Mutations in an antibody Fv against bacterial acylphosphatase

The target is a bacterial acylphosphatase: MLKQVHLYIKGDVIGVGFRAWTKIQAKIIGVTGWVKNVHIHEDIYGTGGGVEAQIQGEEEKVKQIIELIKNGPPVSHVSGVQIFWQEPKEIFDEFKIVK

The starting Fv, numbered sequentially along each chain: VH: EVQLVESGGGLVQPGGSLRLSCAASGFRFYIYVMNWVRQAPGKGLEWVGEIDSQSNDYTTHYAESVKGRFTISRDDSKNSLYLQMNSLKTEDTAVYYCARAPSKWFGEKTGYGAFDPWGQGTTVTVSS VL: DIVMTQTPLSLSVTPGQPASISCKSSQSLLFSDGLNYLNWVLQKPGQSPQRLIYEASNRSSGVPDRFSGSGSGTDFTLKISRVEAEDVGVYYCMQSYSGYTFGQGTKLEIK

Backbone model:
């Protein structure tokens, strides 16, 4: 059954290859969706920024990439994650970096 | 525009039940902690309880004065917050407000967020 | 449970004069992140509450700069440098360090 999650990630996660790394992990695990930097959203990220993503796939694969994202690539520092499981409204056929 | 609108208030006898609703619009409701705050006639503000987002398993907390009698729930698909009030007492007579607070981040150690915005309130009167 | 104590409970101010409201908590509101989880809420006559100050000193959007919050730990102050007629209402401090607790409120009137 297709599952989807919406993620909000904060910390030292912008300008450290986070999006490119996430796309690589998504391809290895076999999930689809998108990832983008968020520079302005004081209600969610305060004065800093963060990374936002949507991920679709088999539930166990989606859970697997969530655990990887909690740690991020080596040069990053993830200080917090918010995880929202939701109903897929559209089908993603690849994993994209969104600007 | 960010908006919260409460409904469902009314007159009820002691021991009765009432269900309040709060309709949210203009923001991503599902990421926020939602709260109920009440104000008895001529009195100050009293926090009633909170419900966290799905990211924190919809965890609830209640003021001691309402624990066991009131239940907070939410439906993120309907942008709605609810307060089920059972075993009502005359001291529960108040205007009930819903209020939005920032979400809590798993892994981050912070205090709680302030309320912004507040709804317009709905009046509950508990009397014989 | 954190107890919040406001003084004074009632304040009558001549227009154009300053006003000051004190809020004391039964324990420190300074969290390990360096922030004070103390907020000020205004309820104007016949209206619902609105956020005025958060994190002790940050004004909410649209709040005039004649309002300022200060203090740390257990002692906090809200100041209005020049009171105007539109400032009438009840001012509450609220801790958000551990759950939420309001002070008793301070009613501000114009004399």
């Amino acid at each position: 059954m297709l599952k989807q999650v919406h993620l909000y990630i904060k910390g030292d996660v912008i300008g450290v290859g986070f999006r490119a790394w996430t796309k690589i992990q998504a391809k290895i695990i076999g999930v689809t969706g998108w990832v983008k930097n968020v520079h302005i959203h004081e209600d969610i990220y305060g004065t800093g920024g963060g990374v936002e993503a949507q991920i679709q796939g088999e539930e166990e694969k989606v859970k697997q990439i969530i655990e990887l994202i909690k740690n991020g690539p080596p040069v990053s520092h993830v200080s917090g994650v918010q995880i929202f499981w939701q109903e897929p409204k559209e089908i993603f056929d690849e994993f994209k970096i969104v600007k | 525009e960010v908006q919260l609108v409460e409904s469902g208030g009314g007159l009820v006898q002691p021991g009765g039940s009432l269900r309040l609703s709060c309709a949210a619009s203009g923001f991503r409701f599902y990421i926020y902690v939602m709260n109920w705050v009440r104000q008895a006639p001529g009195k100050g503000l009293e926090w009633v309880g909170e419900i966290d987002s799905q990211s924190n398993d919809y965890t609830t907390h209640y003021a001691e004065s309402v624990k066991g009698r009131f239940t907070i729930s939410r439906d993120d698909s309907k942008n709605s917050l609810y307060l089920q009030m059972n075993s009502l007492k005359t001291e529960d007579t108040a205007v009930y407000y819903c209020a939005r607070a920032p979400s809590k981040w798993f892994g981050e150690k912070t205090g709680y967020g302030a309320f912004d915005p507040w709804g317009q309130g709905t009046t509950v009167t508990v009397s014989s | 449970d954190i107890v919040m104590t406001q003084t004074p409970l009632s304040l009558s101010v001549t227009p154009g004069q300053p006003a000051s409201i004190s809020c004391k908590s039964s324990q420190s509101l300074l969290f390990s992140d360096g922030l004070n989880y103390l907020n000020w809420v205004l309820q104007k006559p016949g209206q619902s509450p609105q956020r005025l100050i958060y994190e002790a000193s940050n004004r909410s959007s649209g709040v005039p700069d004649r309002f300022s919050g200060s203090g740390s730990g257990t002692d906090f102050t809200l100041k209005i440098s020049r009171v105007e007629a539109e400032d009438v209402g009840v001012y509450y401090c609220m801790q958000s360090y551990s759950g939420y607790t309001f002070g008793q409120g301070t009613k501000l009137e114009i004399k």

All structures and outcomes here are computed, not measured, and real binding may differ.

For the Fv in complex with the target, VH Y30V/Q54F is predicted to be a strongly affinity-reducing change. In the starting design, VH Y30 hydrogen-bonds to target Y8, VH Q54 bonds to the backbone of target W85, and both lie against target F84. The variant cannot be placed reliably on the target, and neither mutation can be blamed alone. The starting design remains the incumbent.

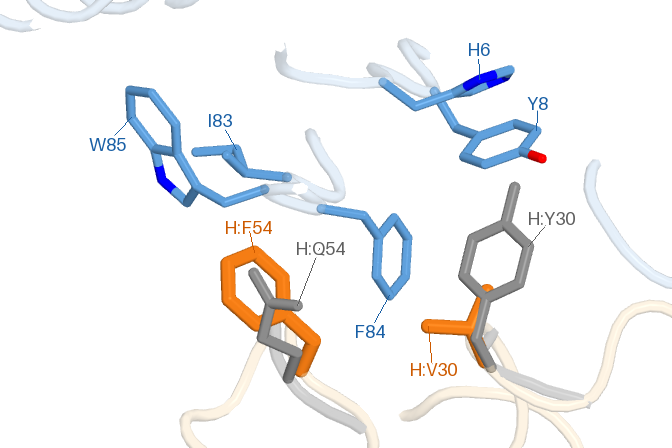
VH Y30V/Q54F overlaid on the earlier pose near target Y8, F84 and W85, with old side chains gray, new ones orange and target residues blue. The close-ups each come from a single predicted structure, whose polar contacts are dashed; the text follows the consensus of the predictions, so the two can differ.

The VH S55R mutation severely compromises predicted affinity. The serine fits against target Q82, I83 and F84 and hydrogen-bonds to the I83 backbone. Arginine loses target I83, and VH S53 and E108 lose packing, although VH Y32 gains a bond to target D43. This strand probably suits a small polar side chain that can approach its backbone.

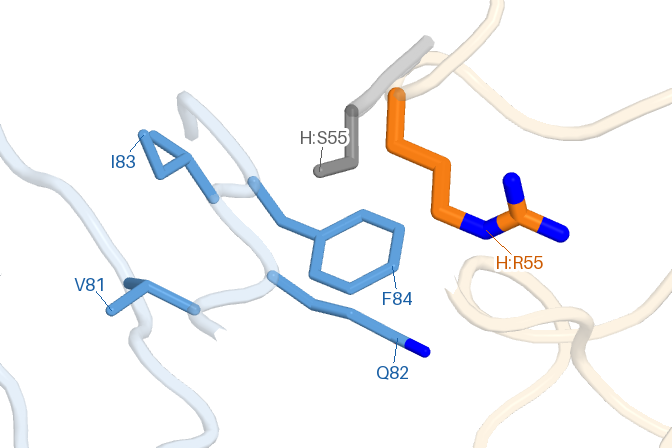
VH S55R beside target Q82, I83 and F84.

The VH F106I substitution is expected to enhance affinity. The phenylalanine in CDR-H3 only grazes target S79, G80 and V81, whereas isoleucine rests against target I83 and forms a backbone-to-backbone hydrogen bond with V81. Removing the bulky ring may let the loop settle along the strand. VH E108 loses its packing against target K10, but the variant becomes the incumbent.

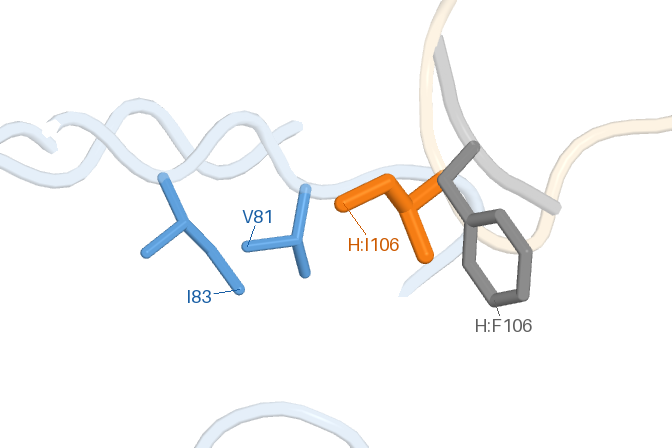
VH F106I with target V81 and I83.

In the VH Q54V/W105E variant, predicted recognition of the target is far poorer. VH W105 normally spans target Y8 to K10, I44, Y45 and G80 to Q82, while VH Q54 bonds to the target W85 backbone. No dependable complex emerges for the variant. Plausibly, glutamate cannot cover the indole's broad site and valine cannot supply the side-chain bond, but the trial does not separate these effects.

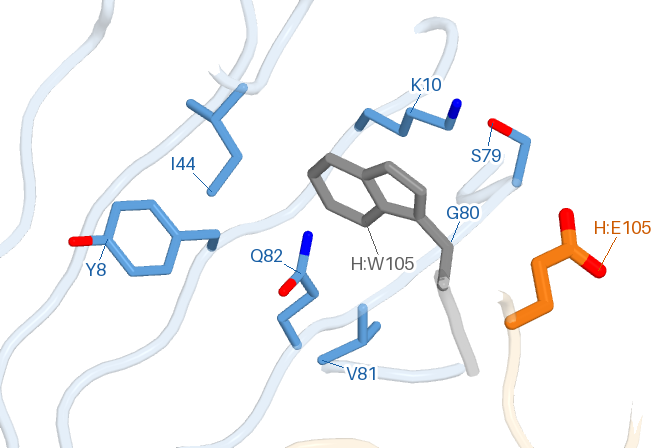
VH W105E overlaid on the earlier pose, among target Y8, K10, I44 and Q82.

In the modelled complex, VH Y30W is an affinity-neutral change. Tryptophan gives up the tyrosine's hydrogen bond to target Y8 but lies against target H6, Y8 and F84. Wider aromatic contact may make up for the missing bond. The incumbent keeps tyrosine.

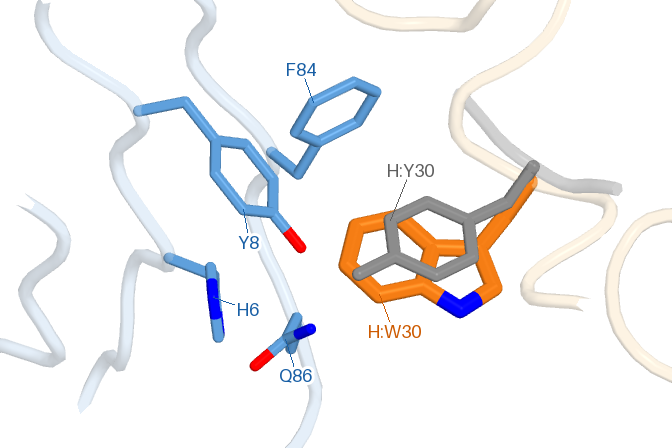
VH Y30W near target H6, Y8 and F84.

The VH W105N mutation is predicted to compromise affinity heavily. In place of the indole's extensive packing, asparagine offers a hydrogen bond to target K10 and contact with G80. The VH I106 backbone bond, the VH E108 salt bridge and VH Q54 packing against target W85 also disappear. This single mutation suggests that tryptophan both fills the site and positions its neighbors.

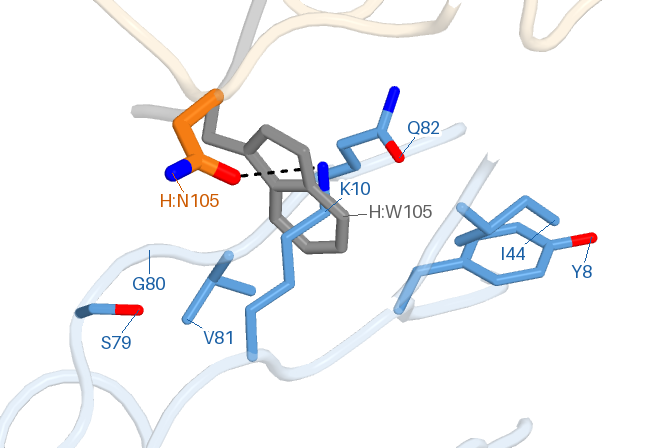
VH W105N with target Y8, K10, I44 and G80.

The VH K104F substitution reduces computed affinity. Both side chains merely brush target Q82, so direct contacts do not explain the result. Nearby, VH I106 loses its hold on target V81 and I83, perhaps a sign that exchanging a flexible cation for an aromatic ring disturbs the loop more widely.

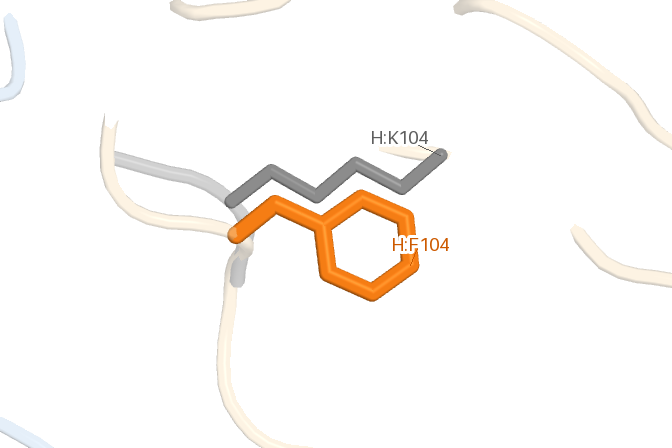
VH K104F, with no target residue close enough to draw.

In the VH Y30F/Q54Y variant, recognition is expected to be much poorer. Lacking the hydroxyl, VH F30 touches target H6 and F84 but cannot bond to Y8. VH Y54 covers target I83 to W85 without the glutamine's bond to the backbone, and VH S55 and I106 both lose target I83. Trading polar anchors for ring packing seems unfavorable here, though each mutation's share is unknown.

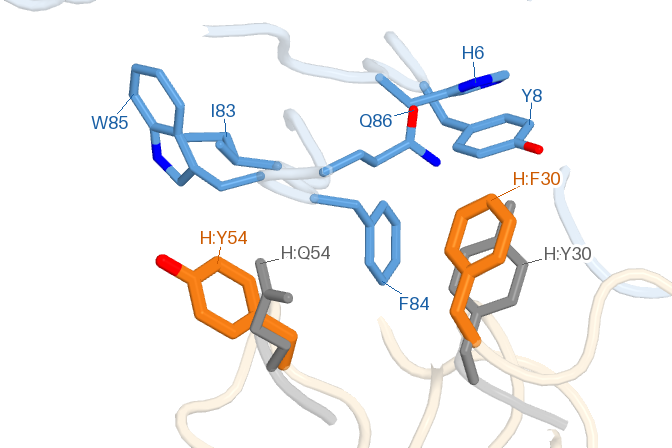
VH Y30F/Q54Y alongside target H6, Y8, F84 and W85.

For the bound Fv, VH Y32F/S103P is predicted to be an affinity-enhancing change. VH Y32 hardly reaches target D43, while phenylalanine sits against both D43 and I44. Proline replaces the serine's hydrogen bond to target Q82 with packing against I44 and Q82, and VH R100 gains packing against target D43. More nonpolar cover for this helix may explain the gain. Both mutations join VH F106I in the incumbent.

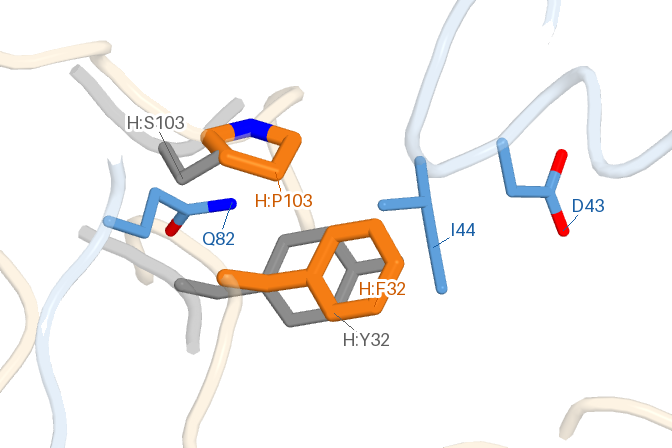
VH Y32F/S103P with target D43, I44 and Q82.

The paired VH Y30I/G107Q mutations compromise modelled affinity. Isoleucine retains target F84 but loses both the bond and the packing with Y8. Where glycine only skimmed target S79, glutamine bonds to the backbones of target K70 and V78. The missing aromatic ring may outweigh these new bonds, although replacing a glycine could also strain the loop.

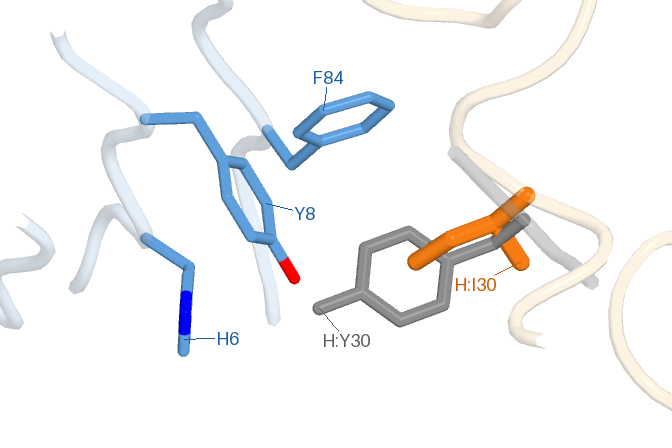
VH Y30I near target H6, Y8 and F84.

The VH R100H/W105I substitutions sharply reduce predicted affinity. Histidine loses the arginine's salt bridge to target D43 and makes no lasting contact. Isoleucine only grazes target K10, S79 and G80, and VH I106 loses target V81 and I83. Hydrophobicity alone seems unable to replace the indole, but the lost charge pair may contribute too.

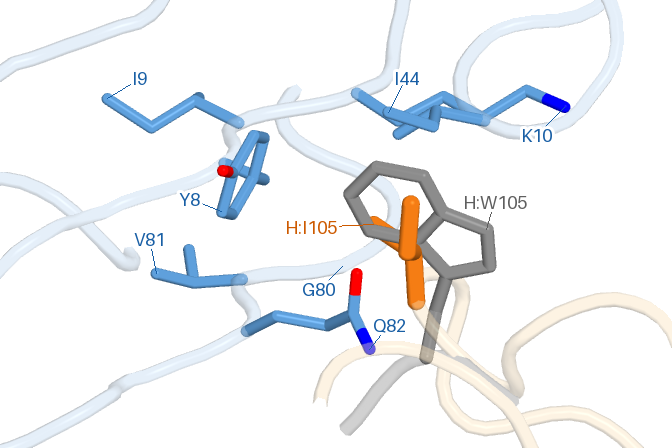
VH W105I among target Y8, K10, I44 and G80.

In the variant combining VH I31V/K104R/T110S with VL F31H, predicted recognition is better. Valine meets target Y8, I44 and F84 as isoleucine did, and arginine, like lysine, just brushes target Q82. Neither VH position 110 nor VL position 31 steadily touches the target, before or after. The contacts do not explain the gain, and all four mutations pass into the incumbent together.

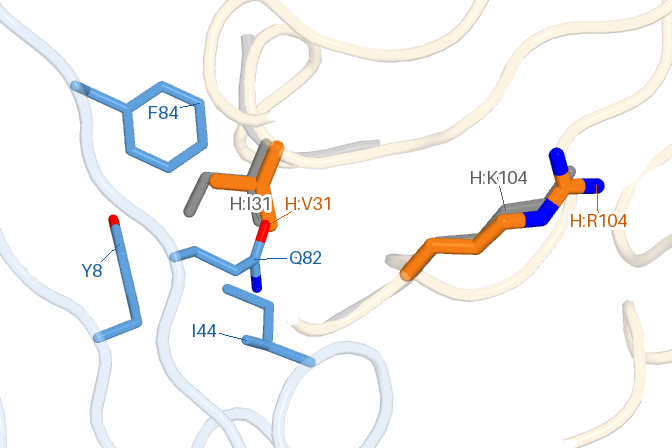
VH I31V/K104R with target Y8, I44, Q82 and F84.

In the computed complex, VH V31S/P103L is a strongly affinity-reducing change. Serine hydrogen-bonds to target Y8 but gives up the valine's contacts with I44 and F84. Leucine reaches beyond the proline's contact with target I44 to Y8, Q82 and F84 and adds a backbone bond to D43, while VH S55 and E108 lose contacts. A polar group on a hydrophobic patch, the loss of proline's rigidity, or both could be responsible.

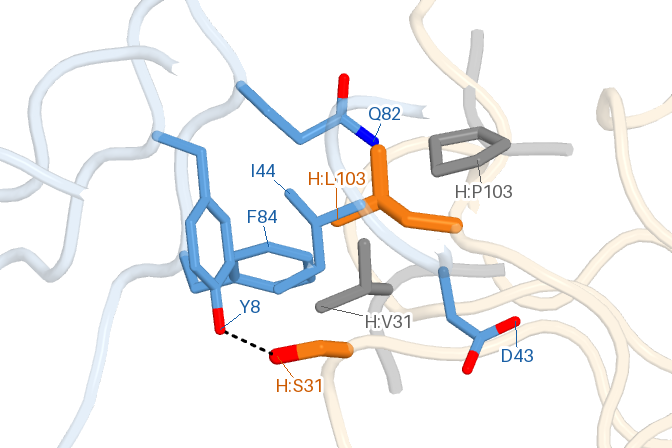
VH V31S/P103L beside target Y8, D43, I44 and F84.

The VH R100K mutation is expected to spare affinity. Lysine preserves the salt bridge to target D43 and also packs against it, suggesting that either cation serves. The incumbent keeps arginine.

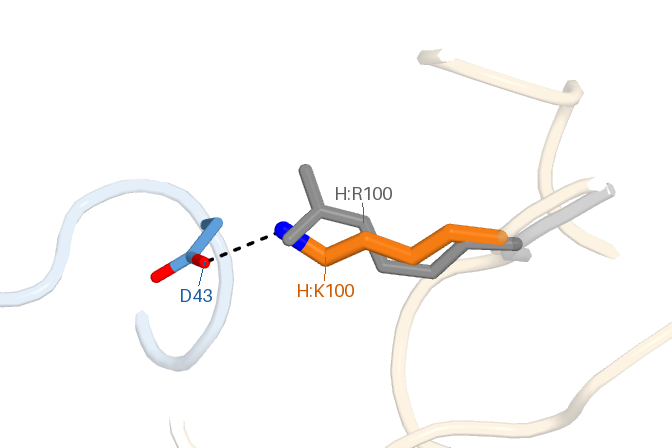
VH R100K with target D43.

The VH I106K/G107K substitutions are neutral with respect to predicted affinity. Neither lysine steadily engages the target, so the backbone bond to target V81 and the packing against I83 are lost. New hydrogen bonds to target Q82, from VH S55 and the VH R104 backbone, may compensate. The isoleucine's contacts thus appear replaceable, and the incumbent is unchanged.

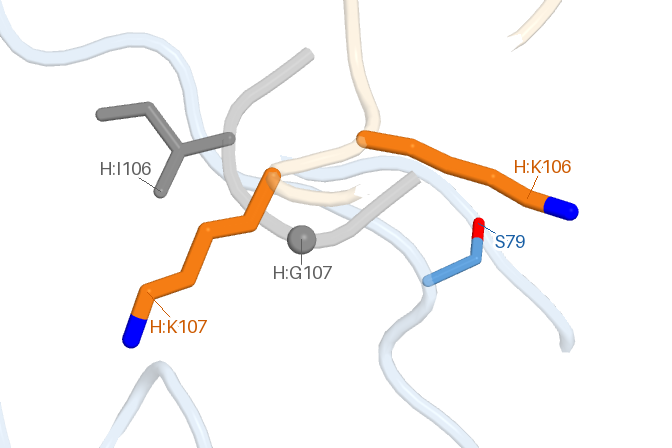
VH I106K/G107K near target S79, with the earlier binder overlaid on the new pose.

The best design overall carries VH I31V/Y32F/S103P/K104R/F106I/T110S and VL F31H, and is predicted to bind far better than the start: VH: EVQLVESGGGLVQPGGSLRLSCAASGFRFYVFVMNWVRQAPGKGLEWVGEIDSQSNDYTTHYAESVKGRFTISRDDSKNSLYLQMNSLKTEDTAVYYCARAPPRWIGEKSGYGAFDPWGQGTTVTVSS VL: DIVMTQTPLSLSVTPGQPASISCKSSQSLLHSDGLNYLNWVLQKPGQSPQRLIYEASNRSSGVPDRFSGSGSGTDFTLKISRVEAEDVGVYYCMQSYSGYTFGQGTKLEIK

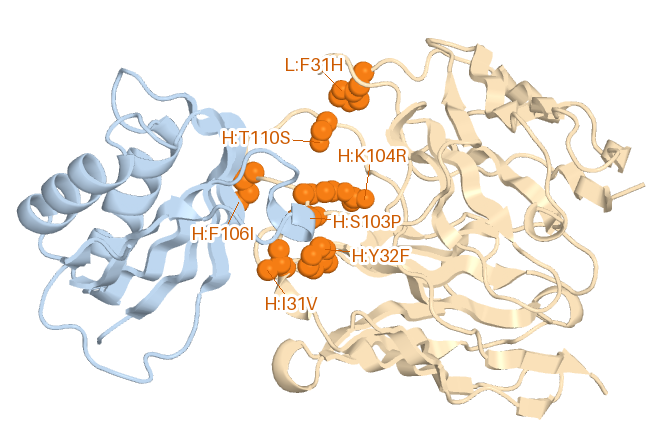
The final complex, with the target pale blue, the Fv pale orange and side chains that differ from the start as orange spheres.

The predictions favor an interface carried by VH, with tryptophan at VH 105 spanning the target's strands and helix. Around target Y8, I44 and F84, they favor tyrosine or tryptophan at VH 30 and a compact hydrophobic residue at VH 31. Phenylalanine at VH 32, paired with proline at VH 103, adds cover for target I44. At VH 106, isoleucine is preferred to phenylalanine.

Polar contacts surround this core. VH Q54 and S55 bond to the target backbone at W85 and I83, and arginine or lysine at VH 100 pairs with target D43. VH R28 and E108 form salt bridges with target E52 and K10, though no trial varies them.

The predictions argue against a smaller residue at VH 105, a bulky cation at VH 55 and an aromatic ring at VH 104. Less certainly, since the mutations come in pairs, they also disfavor an aliphatic residue at VH 30, a polar one at VH 31, and the replacement of VH Q54 or P103.